How does a small protein grip a surface that mixes charge with grease? The site in question lies on the pre-rRNA-processing protein TSR2 homolog from Pentapetalae. Its helices present acidic and basic side chains alongside a tryptophan and some leucines, next to a loop containing proline and tyrosine. A binder has to satisfy the charges and cover the nonpolar patches with the same few residues.

The target sequence, which may be one domain of the protein, is: MEPINVEKSRHGCLEQGISAVLSRWNGLEMAVQNQWGGRDSTRKAQQLSADILSWFSQSKAPPYVEDLENLLHERMLLSFNTDIEDGSIEEISNLNLECGRTIDDCT

The starting binder is a 117-residue nanobody: QVQLVESGGGLVQAGGSLRLSCAASGITFSDVSMAWYRQDPGKQRALVARIYRNGPTIYDDSVKGRFTISRDNAKNTVHLQMNSLKPEDTAVYYCNAYDYYYRRDYWGQGTQVTVSS

This is the structural model for those sequences.
């Protein structure tokens, strides 16, 4: 067993999963492409990915989906001045939670 | 009859520290997320830091590494430790509680933080 870097390997896998989920989020893609967050729109989207990853790393119990929905909603409103109401926040939140549940399946 | 009462604001020189506190009453503290917001004159309130019910925290980029949010569920308090303060940190700081069941924000009255150069 190689305990060195096992946690880093799982962290990298989770990061890739979160990034993949966010890359499929049309609302975020539109916000970045149209620079609704200003010149820093790409960096703000990268920060969102980092915030979700940090959120999972800090959770000591199964996270509530509502907390992640609130994080996503708040970031879109504050970083991109965008109020997303099309149901995609719930969809993206559930996909990110699935990433956290399946981290051991990463190879 | 939810009340959020901030304290700990004041005047401090750049490089200094302040610790903001917010005492909550009239809510079930374990059911809410707690946050600190700031407001500059003529602007909307902006999130500084949030701490969720099960412990995760998020921070605005401008304060990461300098500010730490924490909560004490036994005392129904939330704190913001503000280190390495800069003049840009000058603002009115508000305590916020978000109740997920009722989908409602509660706000304190605000405490002024002023950082002199």
């Amino acid at each position: 067993m190689e305990p060195i870097n096992v946690e880093k390997s799982r962290h990298g896998c989770l990061e890739q999963g979160i990034s993949a989920v966010l890359s499929r989020w049309n609302g975020l893609e539109m916000a970045v492409q149209n620079q609704w967050g200003g010149r820093d729109s790409t960096r703000k989207a990268q920060q969102l990915s980092a915030d979700i990853l940090s959120w999972f790393s800090q959770s000591k119990a199964p996270p509530y989906v509502e907390d992640l929905e609130n994080l996503l909603h708040e970031r879109m409103l504050l970083s991109f001045n965008t109020d997303i109401e099309d149901g995609s926040i719930e969809e993206i939140s559930n996909l990110n939670l699935e990433c956290g549940r399946t981290i051991d399946d990463c190879t | 009859q939810v009340q959020l009462v901030e304290s700990g604001g004041g005047l401090v020189q750049a490089g200094g520290s302040l610790r903001l506190s917010c005492a909550a009453s009239g809510i079930t503290f374990s059911d809410v997320s707690m946050a600190w917001y700031r407001q500059d004159p003529g602007k909307q309130r902006a999130l500084v830091a949030r701490i969720y019910r099960n412990g995760p925290t998020i921070y605005d980029d401008s304060v990461k590494g300098r500010f730490t949010i924490s909560r004490d569920n036994a005392k129904n308090t939330v704190h913001l430790q503000m280190n390495s303060l800069k003049p840009e940190d000058t603002a009115v700081y508000y305590c916020n509680a978000y109740d997920y069941y009722y989908r409602r924000d509660y706000w304190g009255q605000g405490t002024q933080v002023t950082v002199s150069s």

Residues are numbered sequentially along each chain, with no antibody numbering scheme. Every structure and binding outcome here is predicted by computation, and none is measured.

At the start, the binder's CDR2 loop lies across the target's Trp55, Tyr64 and Asp67 and reaches Glu74, while CDR3 meets Glu66, Asp67 and Asn70. The binder's framework also touches the target's Arg43, Gln47 and Glu74. Each design is made from the running best and compared with it.

The first design is Y52S, in CDR2, where the binder's Tyr52 rests against the target's Trp55 and Asp67. The modelled interaction gets weaker, and no reliable binding pose emerges. Serine keeps a hydroxyl but gives up the ring, so it probably cannot reach or cover the same surface.

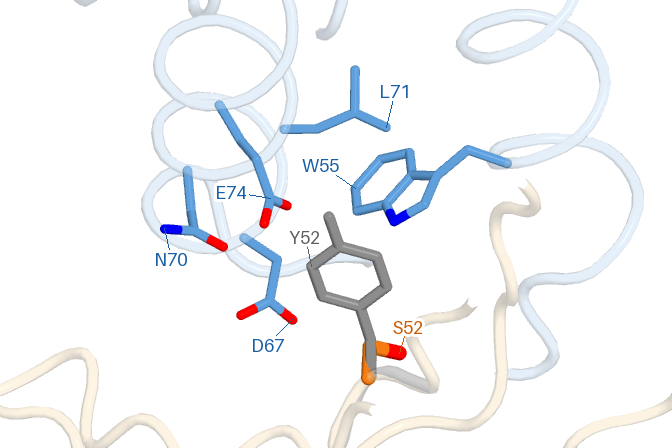
Y52S is overlaid on the earlier pose near the target's Trp55, Asp67 and Glu74, with the old side chain gray, the new one orange and target residues blue. The close-ups each come from a single predicted structure, whose polar contacts are dashed; only those that persist from model to model count as bonds in the text.

Y52P+N54Q+Y59R changes the same tyrosine and two more CDR2 residues. The binder's Asn54 only grazes the target's Ser59 to Pro63 loop and Asp67, and its Tyr59 brushes the target's Arg75. Predicted affinity falls, again without a dependable pose. Losing the ring at 52 is a plausible cause, but the three edits cannot be separated.

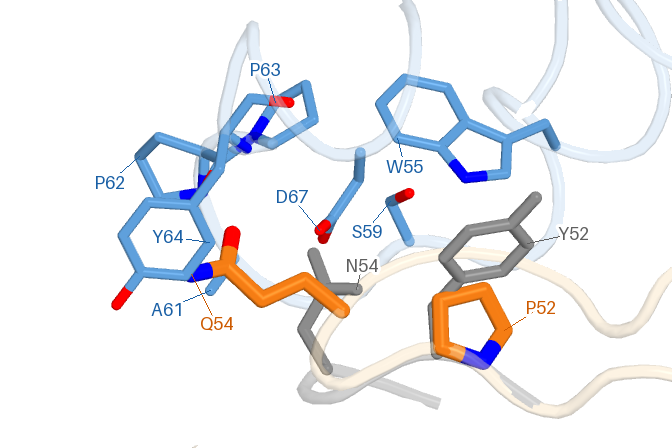
Y52P and N54Q are overlaid on the earlier pose beside the target's Trp55, Pro62, Tyr64 and Asp67.

G55H puts a side chain on a CDR2 glycine that makes only glancing contact with the target's Gln58. The edit is expected to hurt, and the binder's placement becomes uncertain. So faint a contact explains little. Glycine may permit a backbone turn that histidine finds awkward.

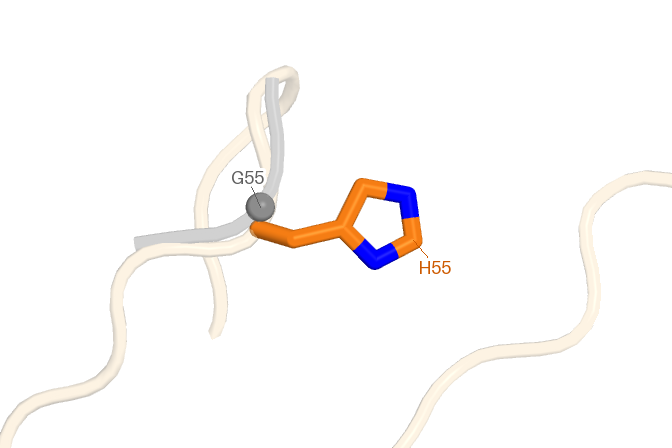
G55H is shown with no target residue close enough to draw.

Next comes N54Q+Y100H+Y101K. The binder's Asn54 skims the target loop, while in CDR3 Tyr100 lies against the target's Glu66, Asp67 and Asn70 and hydrogen-bonds to Asp67. Tyr101 has no lasting contact.

Predicted affinity rises, and all three edits enter the running best. Gln54 hydrogen-bonds to the backbone of the target's Pro62 and Tyr64 and nestles against Pro63 and Tyr64. Its extra methylene seems to bring the amide within reach. His100 only brushes Asp67 here, Lys101 finds no steady partner, and the binder's Pro56 and Thr57 give up some contact around the target's Gln58 and Ser59. The gain belongs to the three edits as a group.

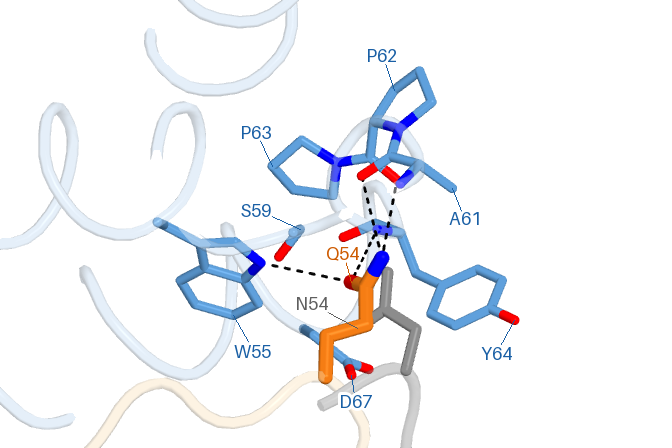
N54Q is shown beside the target's Trp55, Pro62, Pro63 and Tyr64.

Q54Y replaces the glutamine that now bonds to the target's loop backbone. The modelled interaction gets much weaker, and no convincing pose remains. A tyrosine ring is probably too bulky for this spot, and it cannot reproduce the amide's hydrogen bonding.

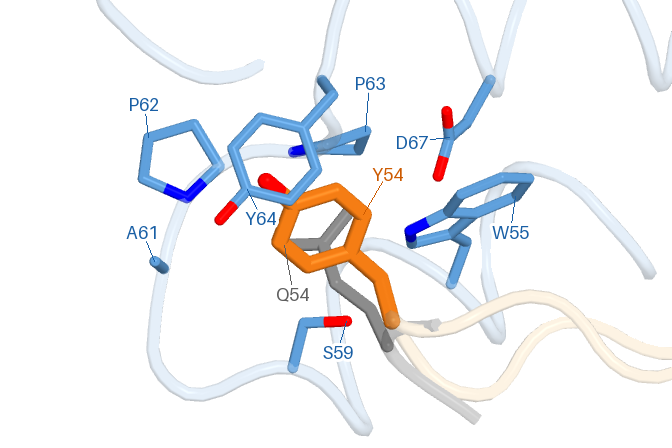
Q54Y is overlaid on the earlier pose near the target's Pro62, Pro63 and Tyr64.

I58L rearranges a hydrophobic CDR2 side chain that sits against the target's Glu74, Arg75 and Leu78. Predicted affinity increases, so the edit is carried forward. Leu58 keeps Glu74 and Leu78 but trades Arg75 for Leu71, and the binder's framework Leu47 now meets Leu78 too. Moving the branch one carbon outward appears to give a better fit among the target's leucines.

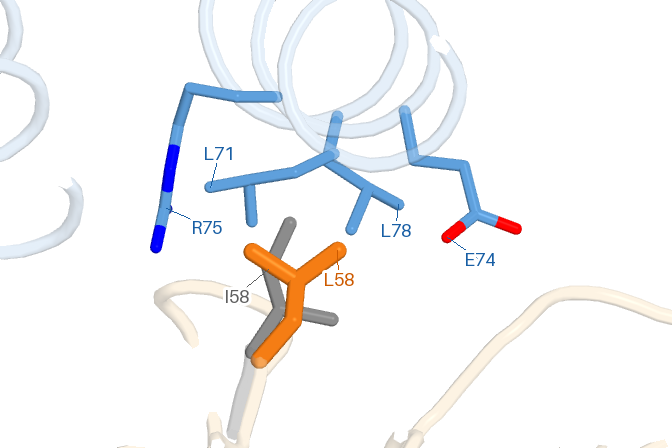
I58L is shown with the target's Leu71, Glu74, Arg75 and Leu78.

H100Y restores the original CDR3 tyrosine. In the current model, His100 leans on the target's Glu66 and hydrogen-bonds to Asp67. Predicted affinity falls sharply. Tyr100 touches both acids but lacks that hydrogen bond, and the binder's Asp61 loses a salt bridge to the target's Lys44. With the other edits in place, the smaller ring seems to let the whole binder sit better.

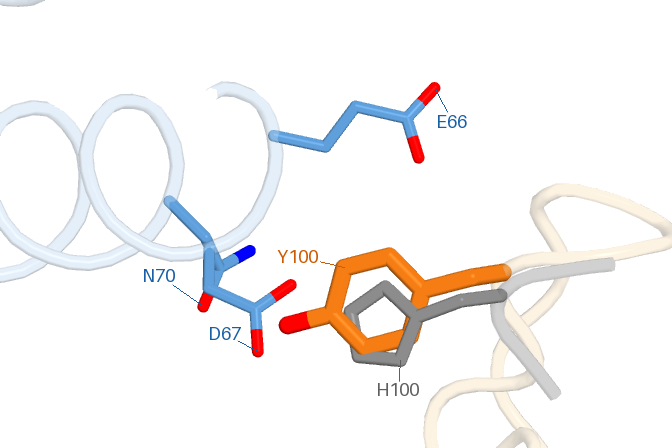
H100Y is shown facing the target's Glu66, Asp67 and Asn70.

R50N edits the CDR2 arginine that forms a salt bridge with the target's Glu74 and lies along its side chain. This is expected to hurt a great deal, and the complex cannot be modelled with confidence. Asparagine is short and neutral, which likely leaves the glutamate without its charge partner.

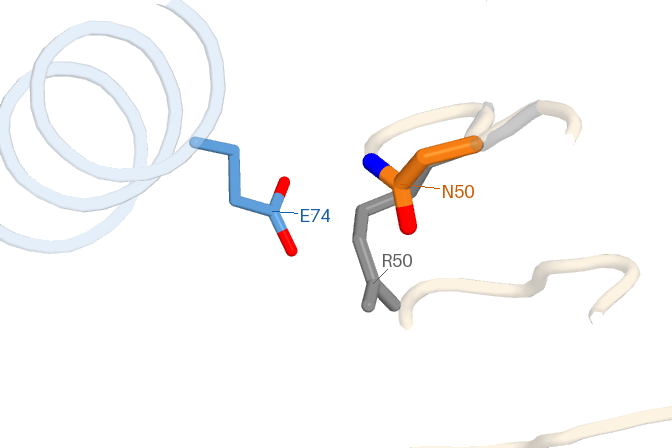
R50N is overlaid on the earlier pose next to the target's Glu74.

R53Y changes the other CDR2 arginine, which pairs with the target's Asp67 and rests on Tyr64. Predicted affinity decreases steeply, with no trustworthy pose to inspect. Tyrosine could in principle stack on Tyr64, but it offers the aspartate no positive charge.

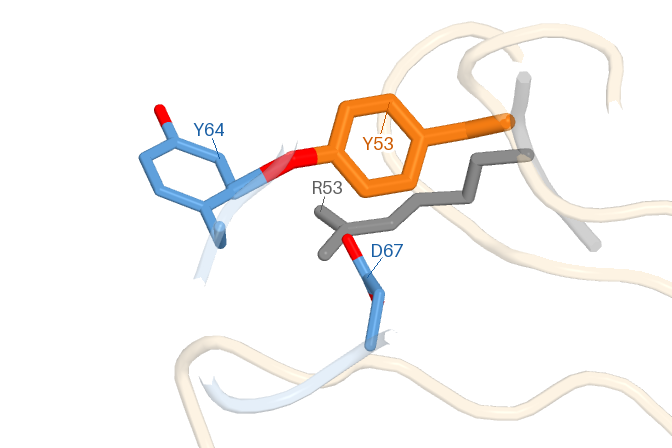
R53Y is shown with the target's Tyr64 and Asp67.

R53K+H100E+R103A alters that same arginine, the histidine contacting the target's Glu66 and Asp67, and a CDR3 arginine that only skims Glu66. The modelled interaction becomes far weaker and the pose is unresolved. Lysine keeps the charge at 53, but the other edits add an acid and remove a base beside an acidic patch. Repulsion is a reasonable guess, and whether lysine alone would serve remains open.

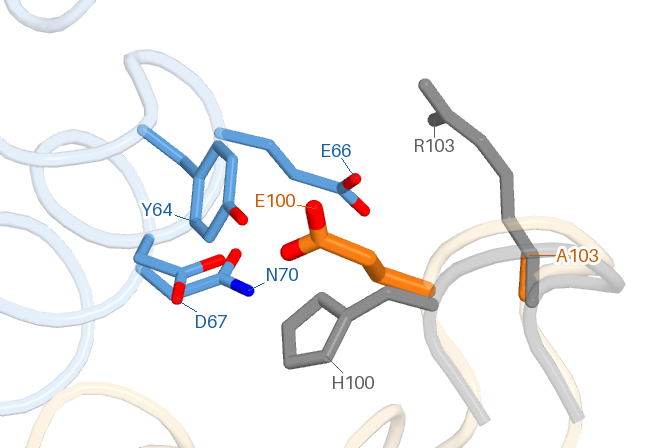
H100E and R103A are overlaid on the earlier pose near the target's Tyr64, Glu66, Asp67 and Asn70.

In Q54A+H100Y+D105H, the binder's Gln54 starts out hydrogen-bonded to the target's Trp55 and to the backbone of Pro62 and Tyr64. His100 meets Glu66 and Asp67, while Asp105 in CDR3 has no regular partner.

Predicted affinity drops a long way. Ala54 retains only contact with Tyr64, Tyr100 lies on Glu66, Asp67 and Asn70 with a hydrogen bond to Asp67, and His105 grazes Asn70 and Glu74. The binder's Leu58 loses its hold on the target helix, while Tyr37 and Pro56 regain contacts from the starting design. The binder seems to slip back toward its original seating, though no one edit can be blamed.

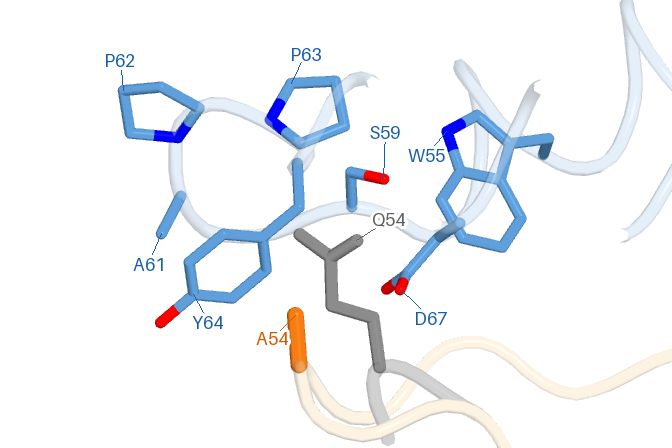
Q54A is shown near the target's Trp55, Pro62, Pro63 and Tyr64.

R50Q places a longer amide than asparagine where the binder's arginine bridges to the target's Glu74. Once more the modelled interaction is much weaker, with no settled pose. Neither neutral amide substitutes, which suggests that arginine's charge, perhaps together with its reach, is what counts.

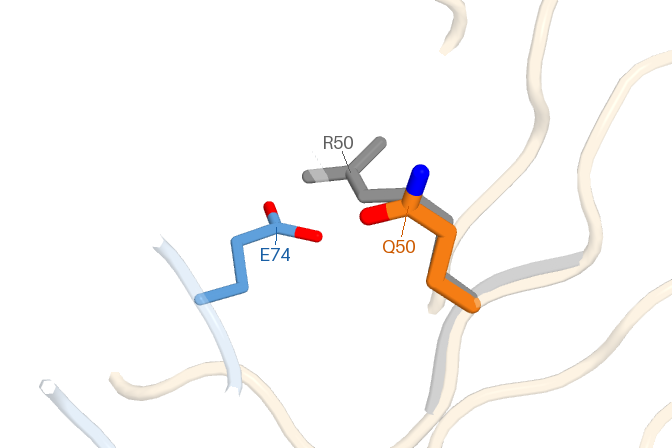
R50Q is overlaid on the earlier pose beside the target's Glu74.

Q54G removes the side chain that links the binder to the target's Trp55 and loop backbone. Predicted affinity falls markedly. Gly54 keeps no steady contact, and although the binder's Thr57 hydrogen-bonds to the target's Gln58, Leu47 and Leu58 lose some of their packing on the helix. The glutamine may therefore help position distant parts of the interface.

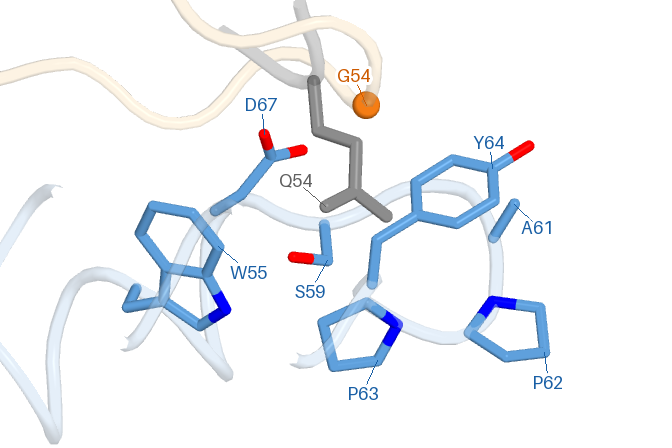
Q54G is shown with the target's Trp55, Pro62, Pro63 and Tyr64.

Q54A, now alone, trims the same hydrogen-bonding glutamine to a methyl group. It is expected to hurt badly. Ala54 merely brushes the target's Asp67. The binder's Tyr37, Pro56 and Thr57 recover early contacts, but Leu47 and Arg50 lose packing around the target's Glu74. Since glycine, alanine and tyrosine all fare far worse, this position appears to need an amide at the right distance.

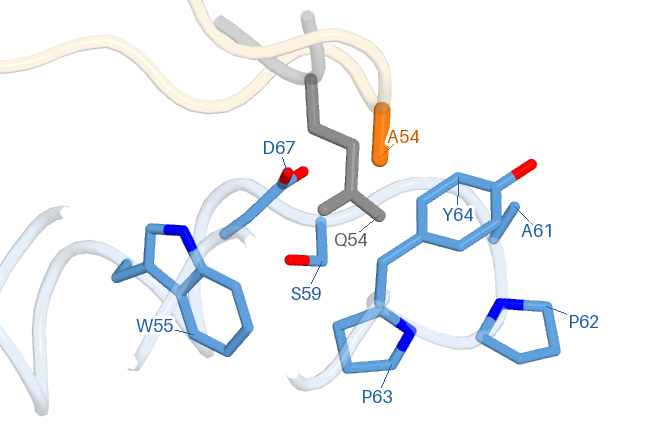
Q54A is shown beside the target's Trp55, Tyr64 and Asp67.

H100D swaps the binder's histidine, which touches the target's Glu66 and bonds to Asp67, for an acid. Predicted affinity decreases. Asp100 finds a hydrogen bond to the target's Asn70, but it loses the one to Asp67 and sits close to Glu66. Repulsion between like charges probably outweighs the new bond.

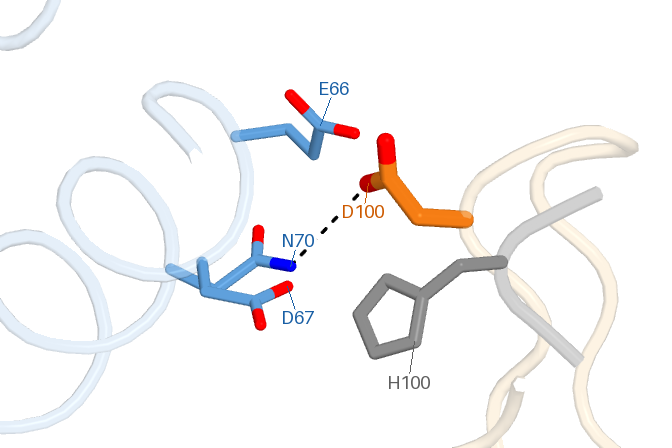
H100D is shown with the target's Glu66, Asp67 and Asn70.

P56I changes the CDR2 proline that rests on the target's Trp55. The modelled interaction weakens greatly. Ile56 still meets Trp55 and also reaches the target's Gln58 and Ser59, so the contacts alone do not explain the loss. Proline's rigid ring may hold the loop in a useful shape.

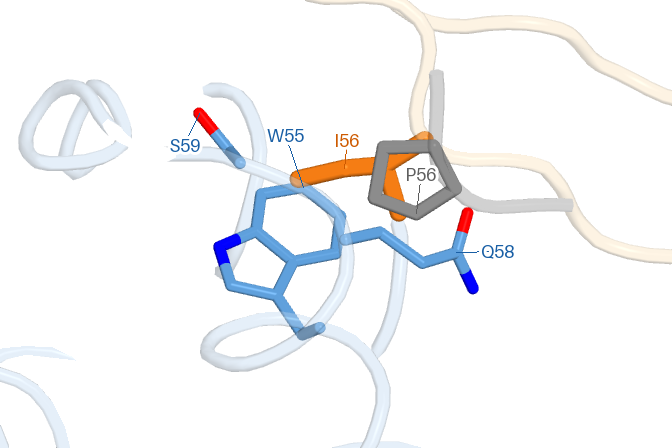
P56I is shown against the target's Trp55, Gln58 and Ser59.

Y52R revisits the binder's Tyr52, which by now covers the target's Trp55 and Leu71 and hydrogen-bonds to Glu74. Predicted affinity plunges, and no credible pose is found. A positive charge might seem suited to the nearby acids, but arginine, like serine, probably cannot match an aromatic ring on this partly nonpolar surface.

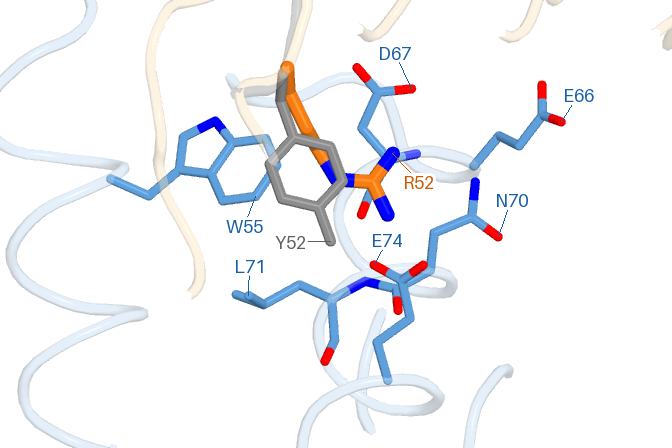
Y52R is overlaid on the earlier pose among the target's Trp55, Asp67, Leu71 and Glu74.

Y98K edits a CDR3 tyrosine that lightly touches the target's Glu66 and Asn70. The modelled interaction gets stronger, and this becomes the running best. Lys98 only grazes Asn70, while the binder's Arg53 settles more closely against Asp67. The lysine makes no salt bridge, so its own contacts do not account for the gain. Extra positive charge near the acidic patch may help from a distance.

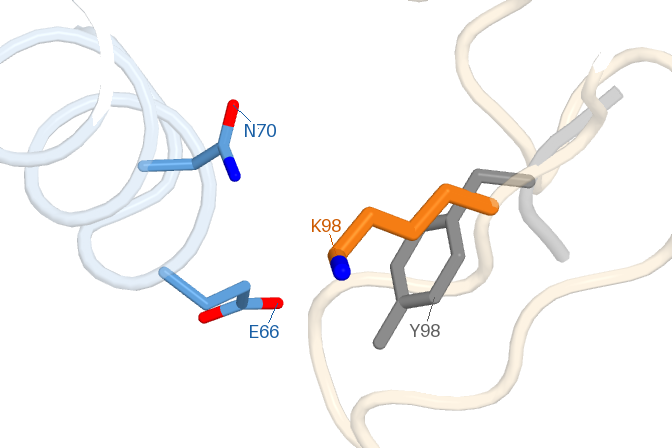
Y98K is shown near the target's Glu66 and Asn70.

R53W+P56Y+H100K changes three contacting residues. The binder's Arg53 now forms salt bridges with the target's Glu66 and Asp67 and rests on Tyr64, Pro56 sits on Trp55, and His100 lies against Glu66, Asp67 and Asn70. Predicted affinity decreases drastically, and the pose is no longer reliable. Each position has already resisted a single edit, so the loss cannot be assigned to any one of them.

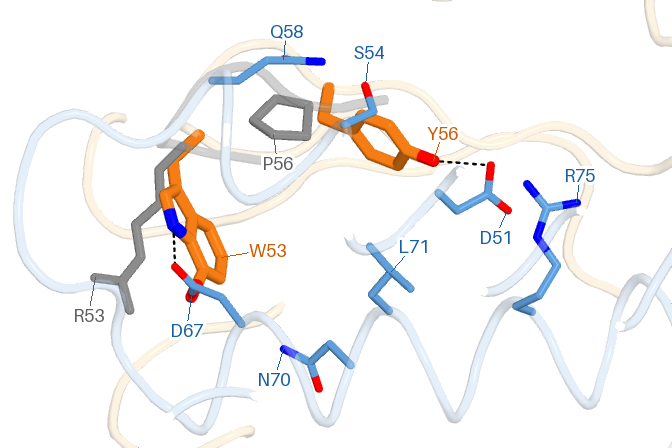
R53W and P56Y are shown with target residues including Gln58, Asp67, Asn70 and Leu71.

The best design overall carries N54Q+I58L+Y98K+Y100H+Y101K. Its predicted affinity is far higher than that of the starting nanobody, and its interface is modelled with confidence.

Its sequence is: QVQLVESGGGLVQAGGSLRLSCAASGITFSDVSMAWYRQDPGKQRALVARIYRQGPTLYDDSVKGRFTISRDNAKNTVHLQMNSLKPEDTAVYYCNAKDHKYRRDYWGQGTQVTVSS

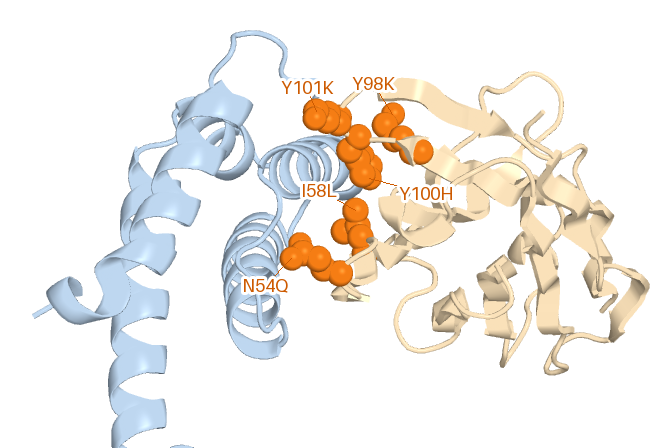
The final complex is shown with the target pale blue, the binder pale orange and the side chains that differ from the start as orange spheres.

For this target, the predictions favor an interface built around the binder's CDR2. They call for arginine at 50 to pair with the target's Glu74, and arginine at 53 for Glu66 and Asp67. An aromatic tyrosine at 52 covers Trp55 and Leu71 while hydrogen-bonding to Asn70 and Glu74. Glutamine at 54 reaches Trp55 and the backbone of Pro62 and Tyr64, and leucine at 58, helped by the framework's Leu47, fits against the helix bearing Leu71 and Leu78. The binder's Gly55 and Pro56 are best kept, probably for loop shape.

In CDR3, the predictions prefer histidine at 100 and lysine at 98, while the binder's Lys101 was never tested alone. The framework's Asp61, never edited, pairs with the target's Arg43, Lys44 and Arg75. The changes to avoid are neutralizing either CDR2 arginine, removing the ring at 52, making 54 much smaller or bulkier, and placing an acid beside the target's Glu66 and Asp67.